Reading the interface between a minibinder and a bacterial pyridoxamine 5'-phosphate oxidase family protein

Target sequence: MDLRDYFESTEGIGVLGTADAEGKVDLAIYARPHVVDDESVALIMSDRTSHDNIAANPHAAYLFVEAGKGYKGKRLYLTRTHEETDPERIEAVRRRSRKGHDRGDAPKFLVHFKVDNVRSLVGD

Starting binder, 64 residues: GSLIDKFIDDDDDELEDQLKKFDPDKLLAILLEYADVFSGSPELRRLVIANAEAIRRAIKEFQQ

The site on this pyridoxamine 5'-phosphate oxidase family protein spans strands and loops. The target's strands present hydrophobic side chains, including Ile13, Val15, Leu27, Ile29, Leu63 and Val65, while its loops carry positive charges such as Arg32, Arg48 and Arg94 to Arg96. The binder has four helices, with an aspartate-rich stretch joining the first two.

All structures here are modeled, and each binding outcome is a prediction drawn from the modeled interface rather than a measurement. Each trial mutates the best design so far, called the incumbent, and is compared with it.

Trial 1 makes Ile30Thr and Leu31Ala in binder helix 3, and is expected to reduce affinity greatly. Ile30 lies against target Val65, Tyr71 and Leu121, whereas threonine keeps only Leu121. Alanine loses Leu31's contacts with target Val15 and Leu27. Less hydrophobic packing is a likely cause, though the two mutations cannot be separated. The starting design stays.

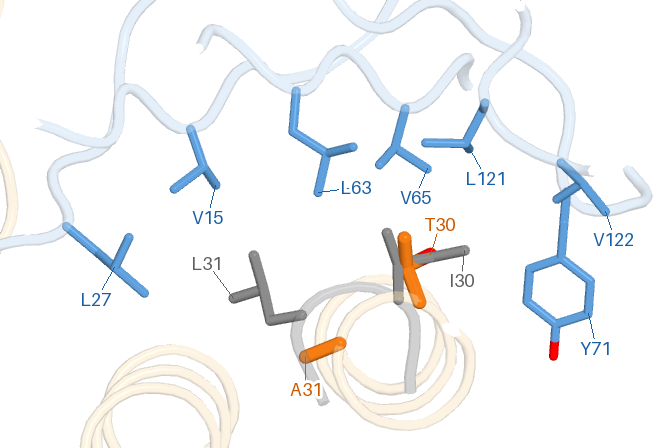
Ile30Thr and Leu31Ala, with old side chains in gray, new ones in orange, and target residues including Val15, Leu27, Val65 and Leu121 in blue. Only one of the repeated predictions is pictured each time, with dashes for its possible hydrogen bonds; the text goes by what most predictions agree on, which may be fewer bonds.

Trial 2 pairs Ile8Met, in the binder's first loop, with Gln18Tyr in helix 2, and is predicted to be neutral. Methionine preserves both the packing with target Ile29 and the backbone hydrogen bond to target Arg48. Tyrosine stays beside target Glu11 and trades Ile13 for Gly12. The interface changes little, and neither mutation is kept.

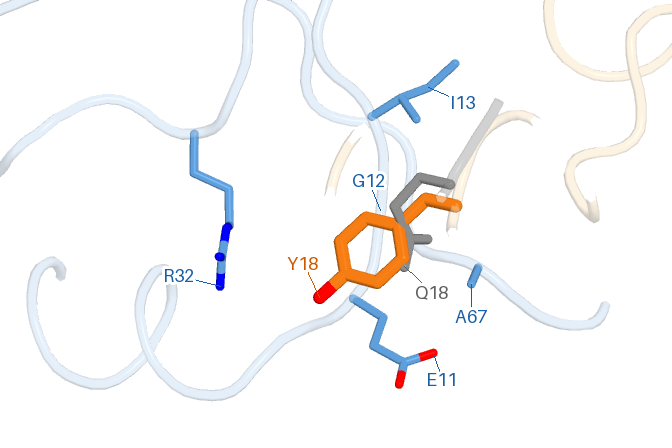
Gln18Tyr beside target Glu11, Gly12 and Ile13.

Trial 3 combines Ile8Val with Tyr34Asn in helix 3, and is expected to enhance affinity greatly. Binder residue 8 shifts from target Ile29 to Tyr30. Tyr34 touches target Arg75 and hydrogen bonds to the Leu121 backbone, while the smaller asparagine rests on target Leu63. Nearby, binder Phe7 and Asp9 lose their backbone pairing with target Ile29, and binder Lys6, Asp10 and Asp11 find new partners. The binder may be settling differently, but neither mutation can take the credit alone. Both enter the incumbent.

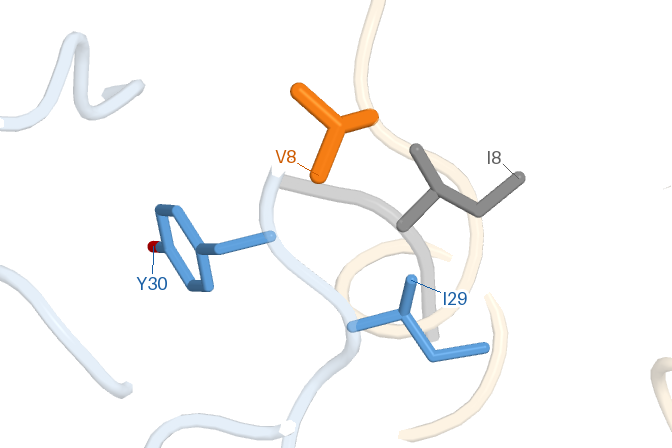
Ile8Val with target Ile29 and Tyr30.

Trial 4 introduces Phe22Ile, in the loop after helix 2, and Ile59Asn in helix 4. The pair is predicted to be strongly deleterious. In the incumbent, Phe22 covers target Ile13, Val65, Glu66 and Ala67, and Ile59 meets target Ile29. Both mutations remove nonpolar surface, but the mutant cannot be placed reliably on the target, so this explanation is tentative. The incumbent stands.

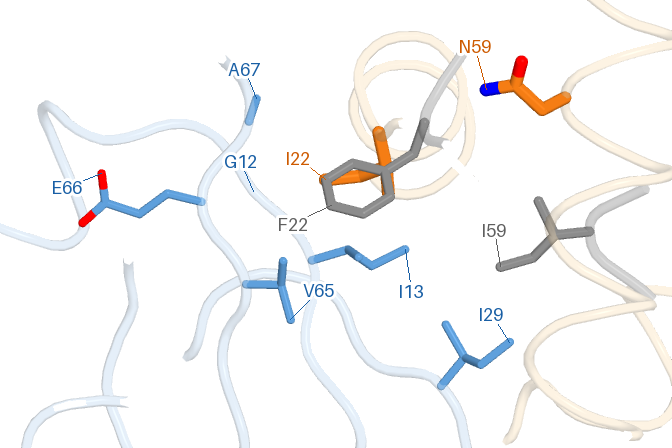
Phe22Ile and Ile59Asn with target Ile13, Ile29, Val65 and Ala67.

Trial 5 tests Asp10His in the first loop and Lys26Leu in helix 3, which together are expected to reduce affinity. Asp10's backbone hydrogen bond to target Arg96 disappears, and histidine finds no lasting partner. Lys26 donates hydrogen bonds to the backbone of target Glu66, Gly68 and Gly70. Leucine has no side-chain donor and simply leans on target Tyr71. Releasing that target loop may contribute to the loss, and the pair is dropped.

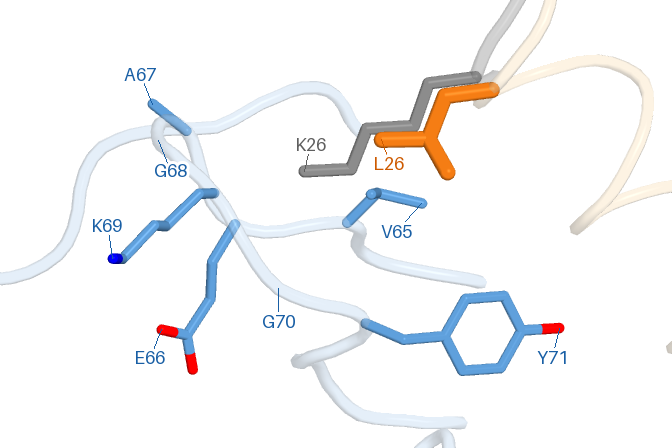
Lys26Leu beside target Glu66, Gly68, Gly70 and Tyr71.

In trial 6, Phe38His in helix 3 and Leu47His in helix 4 are predicted to be strongly deleterious. Phe38 sits among target Gly17, Leu27, Ala61 and Leu63, but histidine only grazes target Arg75 and Tyr77. His47 retains leucine's contact with target Lys24 and adds a hydrogen bond to the Val25 backbone. Suspicion therefore falls on position 38, where a polar ring suits the hydrophobic patch poorly. Neither is adopted.

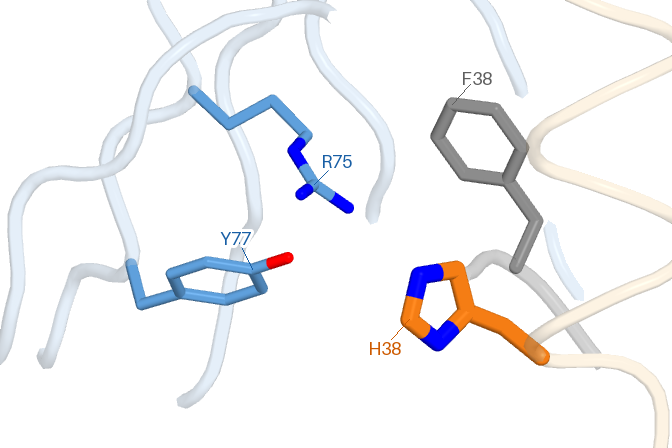
Phe38His near target Arg75 and Tyr77, with the old binder overlaid on the new pose.

Trial 7 makes Asp5Met alone, in helix 1, and is predicted to be neutral. Aspartate only brushes target Ala28 and Arg48, and methionine likewise brushes Arg48. So peripheral a side chain apparently gains little from being charged. The incumbent keeps Asp5.

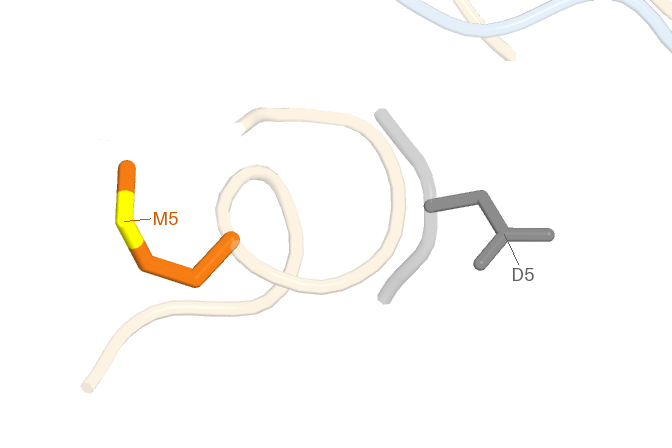
Asp5Met, with the old binder overlaid on the new pose.

Trial 8, Glu14Pro near the start of helix 2, is expected to leave affinity about the same. Proline still touches target Glu11 and Arg32, but gives up the salt bridge to Arg32 and a hydrogen bond to the target's Gly12 backbone. It also removes a negative charge close to Glu11, which may offset those losses. Glu14 stays.

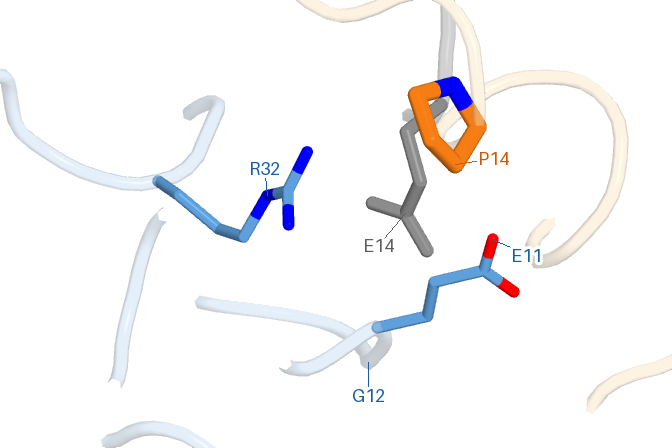
Glu14Pro with target Glu11, Gly12 and Arg32.

Trial 9 joins Asp5Asn to Phe38Val and is expected to reduce affinity sharply. Asn5 gains a backbone hydrogen bond to target Arg48, while valine holds none of Phe38's target contacts. Since position 5 has already tolerated methionine, Phe38Val is the likelier cause. Read alongside histidine, valine suggests that position 38 needs reach as well as hydrophobicity. The incumbent is unchanged.

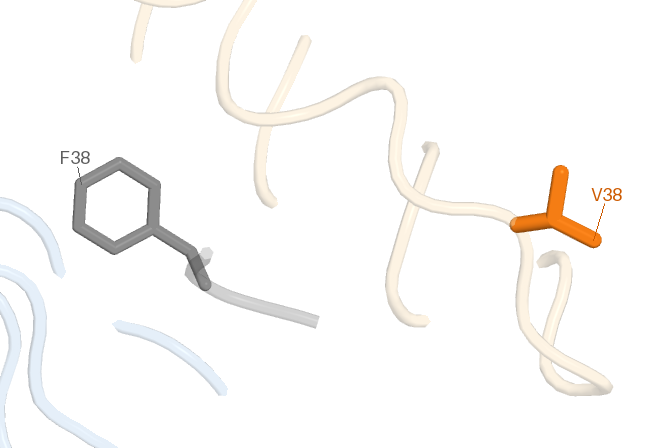
Phe38Val, with the old binder overlaid on the new pose.

Trial 10 brings Phe22Trp together with Leu27Ile in binder helix 3, and is predicted to be deleterious. Tryptophan touches the same target residues as phenylalanine, and isoleucine keeps leucine's contact with target Val65. Binder Asp10 loses its backbone hydrogen bond to target Arg96, but contacts at the mutated positions do not explain the result. Both mutations are discarded.

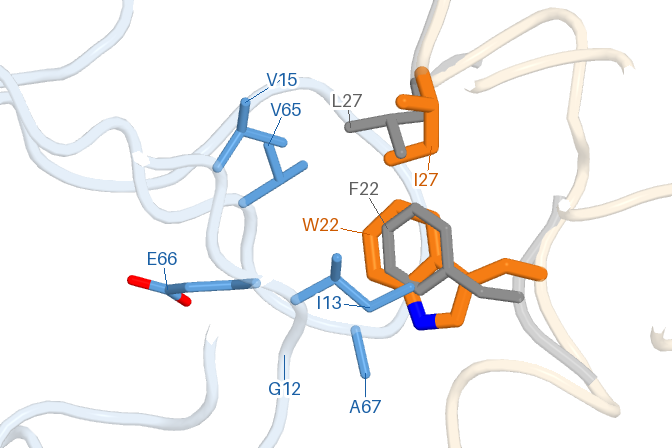
Phe22Trp and Leu27Ile with target Ile13, Val15, Val65 and Ala67.

Trial 11 changes neighbors in helix 4, Glu43Arg and Leu44Gly, and is predicted to be beneficial. Glu43 has no persistent partner, whereas arginine lightly touches target Glu22, Gly23 and Lys24. Leu44's packing against target Gly23 gives way to a faint contact between glycine and target Val25. A positive charge near Glu22, or less bulk beside Gly23, could help, though such light contacts settle little. Both mutations carry forward.

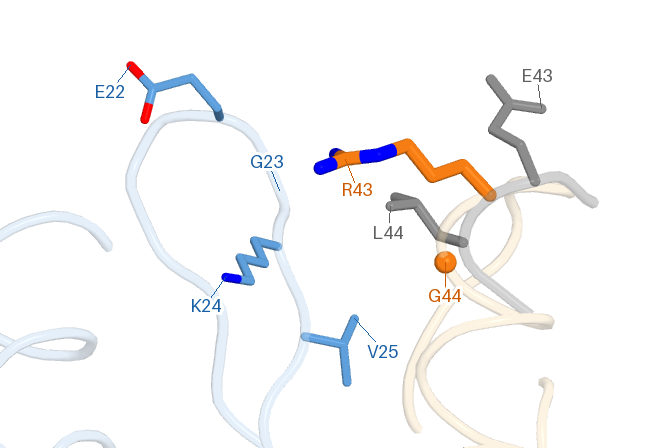
Glu43Arg and Leu44Gly beside target Glu22, Gly23, Lys24 and Val25.

Trial 12 makes Asp12Asn in the first loop and Leu19Phe in helix 2, and is expected to reduce affinity. Asp12 forms salt bridges with target Arg32 and Arg95; uncharged asparagine loses them and keeps only the contact with target Ala31. Phenylalanine presses on target Ile13 and Ile29, which leucine scarcely reaches. The lost charge may outweigh that packing, although the larger ring could carry its own cost. The incumbent holds.

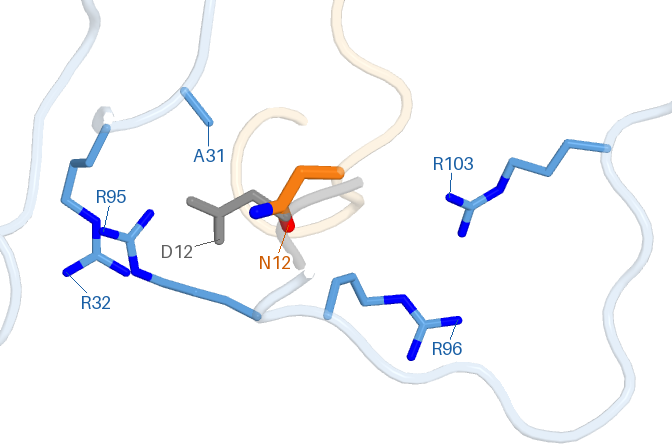
Asp12Asn with target Ala31, Arg32 and Arg95.

In trial 13, the loop mutations Asp9Arg and Asp12Glu are predicted to be neutral. Asp9 is only loosely engaged in this incumbent. Arginine gains a salt bridge to target Asp26, a hydrogen bond to Ser50 and backbone pairing with Ile29, but approaches the target's positive Arg48. Glu12 gives up aspartate's salt bridges and hydrogen bonds to target His34. Gains and losses may cancel, and neither mutation is kept.

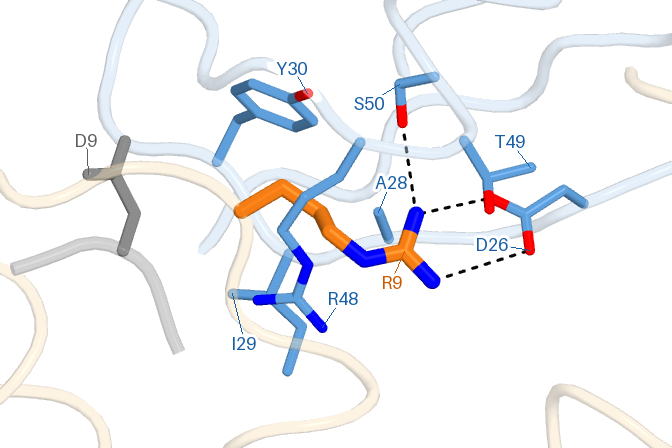
Asp9Arg among target Asp26, Ile29, Arg48 and Ser50, with the old binder overlaid on the new pose.

Trial 14 pairs Lys6Gln in helix 1 with Asn51Gln in helix 4, and little change in affinity is expected. Binder residue 6 exchanges a salt bridge with target Asp26 for a backbone hydrogen bond to target Arg48. Gln51 preserves asparagine's hydrogen bond to the backbone of target Leu27 and also reaches that of Val25. The added bond brings no net advantage in this pairing, so the incumbent remains.

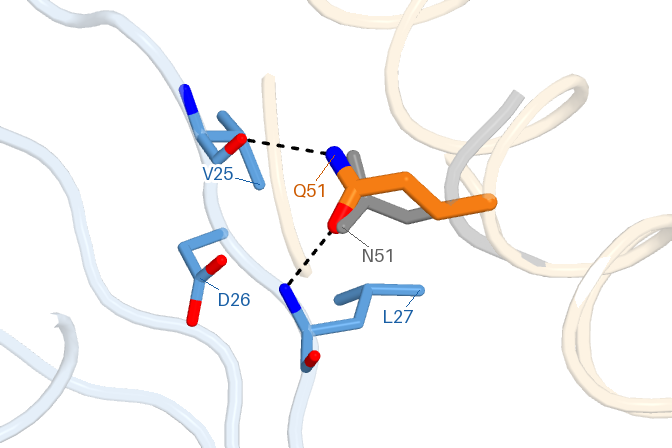
Asn51Gln alongside target Val25, Asp26 and Leu27.

Trial 15 makes Asp10Gly alone and is expected to enhance affinity. Aspartate has a salt bridge to target Arg103 and a backbone hydrogen bond to target Arg96, while glycine merely skims target Ala31 and Arg103. Those losses do not explain a gain. However, neighboring binder Asp9 now packs against target Arg48, so glycine's flexibility may let the loop sit more favorably. Gly10 joins the incumbent.

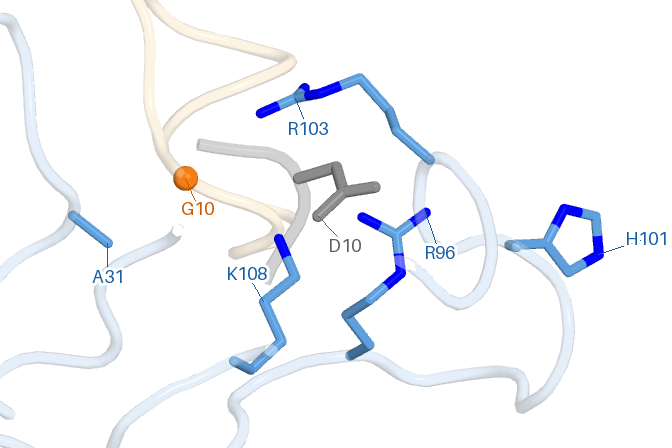
Asp10Gly with target Ala31, Arg96 and Arg103.

Trial 16 combines Asp12Glu with Leu47Glu and is predicted to be neutral. Binder residue 12 swaps its salt bridges with target Arg32 and Arg95 for one with target Lys108. Glu47 keeps the contact with target Lys24 and hydrogen bonds to the Val25 backbone, as histidine does in trial 6. That resemblance further implicates Phe38His in the earlier loss. Neither mutation is retained.

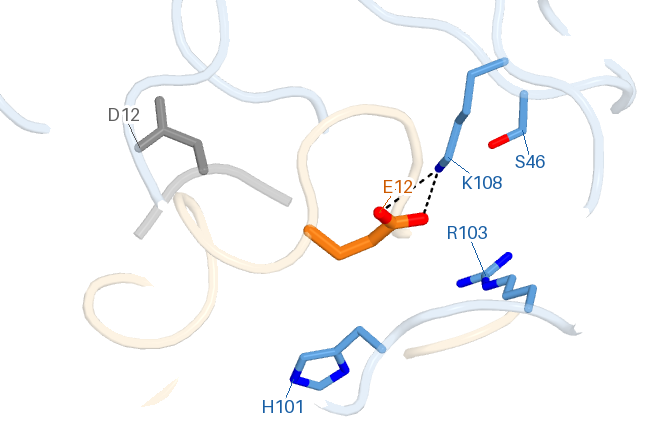
Asp12Glu near target Ser46, His101, Arg103 and Lys108, with the old binder overlaid on the new pose.

Trial 17, Ile30Ala with Asn51Gln, is expected to leave affinity essentially unchanged. Alanine loses target Val65 but still meets Tyr71 and Leu121, and Gln51 again adds a bond to the target's Val25 backbone. Unless glutamine is compensating, position 30 tolerates a small side chain. This points toward Leu31Ala, or threonine's polarity, as the trouble in trial 1. The incumbent stands.

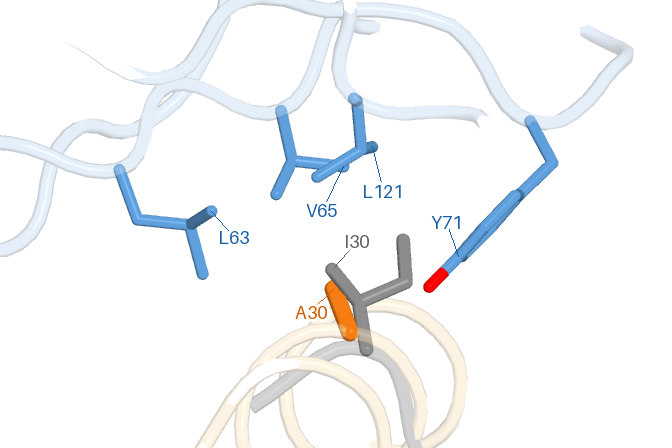
Ile30Ala with target Leu63, Val65, Tyr71 and Leu121.

Trial 18 isolates Asp12Glu, which is predicted to be neutral. Glutamate again leaves target Arg32 and Arg95 for a salt bridge with target Lys108. Set beside the asparagine variant, this suggests that a negative charge in this basic region matters more than its exact partner. Asp12 stays.

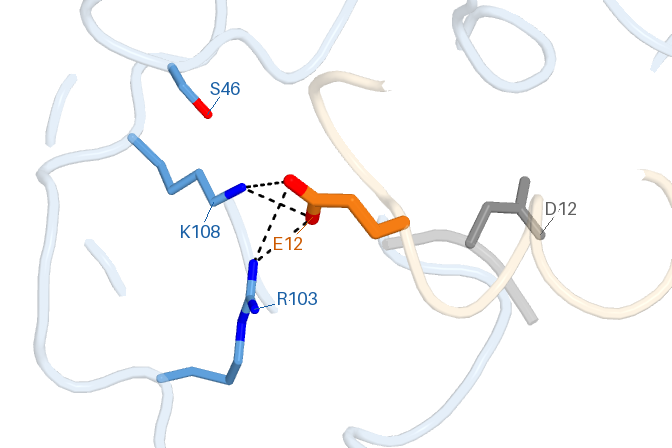
Asp12Glu with target Ser46, Arg103 and Lys108, with the old binder overlaid on the new pose.

Trial 19 makes Asp9Thr and is predicted to be deleterious. Threonine preserves the backbone pairing with target Ile29 and the hydrogen bond to target Tyr30. It loses aspartate's packing against target Met45 and Ser46 and its side-chain hydrogen bonds to Ser46, bonding there through its own backbone instead. The carboxylate seems to suit the loop's present arrangement; the neutral result with arginine comes from a paired mutation in an incumbent where Asp9 is hardly engaged. Threonine is not adopted.

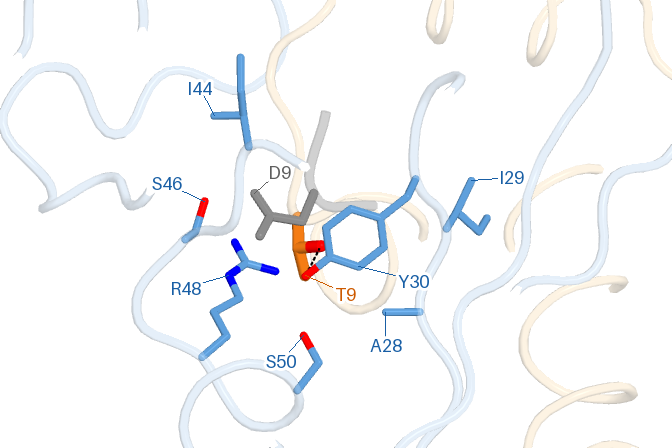
Asp9Thr among target Ile29, Tyr30, Ser46 and Arg48.

The best design overall is the incumbent from trial 15, carrying Ile8Val, Asp10Gly, Tyr34Asn, Glu43Arg and Leu44Gly. Together these are expected to enhance affinity greatly over the start, and the interface is modeled with confidence.

Final binder sequence: GSLIDKFVDGDDDELEDQLKKFDPDKLLAILLENADVFSGSPRGRRLVIANAEAIRRAIKEFQQ

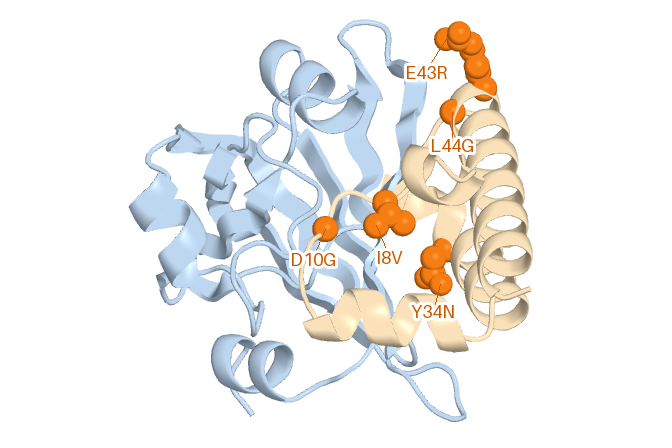
The final complex, with the target in pale blue, the binder in pale orange and side chains that differ from the start as orange spheres.

The predictions favor a binder that covers the target's hydrophobic strands with well-fitted nonpolar side chains. The clearest case is binder Phe38, against target Gly17, Leu27, Ala61 and Leu63. Binder Phe22 over target Ile13 and Val65, Leu31 on target Val15, and Ile59 on target Ile29 also appear worth keeping, as does Lys26, a hydrogen-bond donor to the target backbone around Gly68. All of this evidence comes from paired mutations.

Toward the target's basic loops, the predictions favor a flexible, selectively acidic binder loop: aspartate at 9 for target Tyr30 and Ser46, glycine at 10, and either acid at 12, with the backbone of residues 7 and 9 paired to target Ile29. They also favor binder Val8 with Asn34, and Arg43 with Gly44, each as a pair. Binder positions 5, 6, 14, 18 and 51 tolerate the replacements tried. The changes to avoid are a small or polar residue at 38, replacing Phe22, thinning positions 30 and 31 together, and removing the charge of Asp12, Lys26 or a well-engaged Asp9.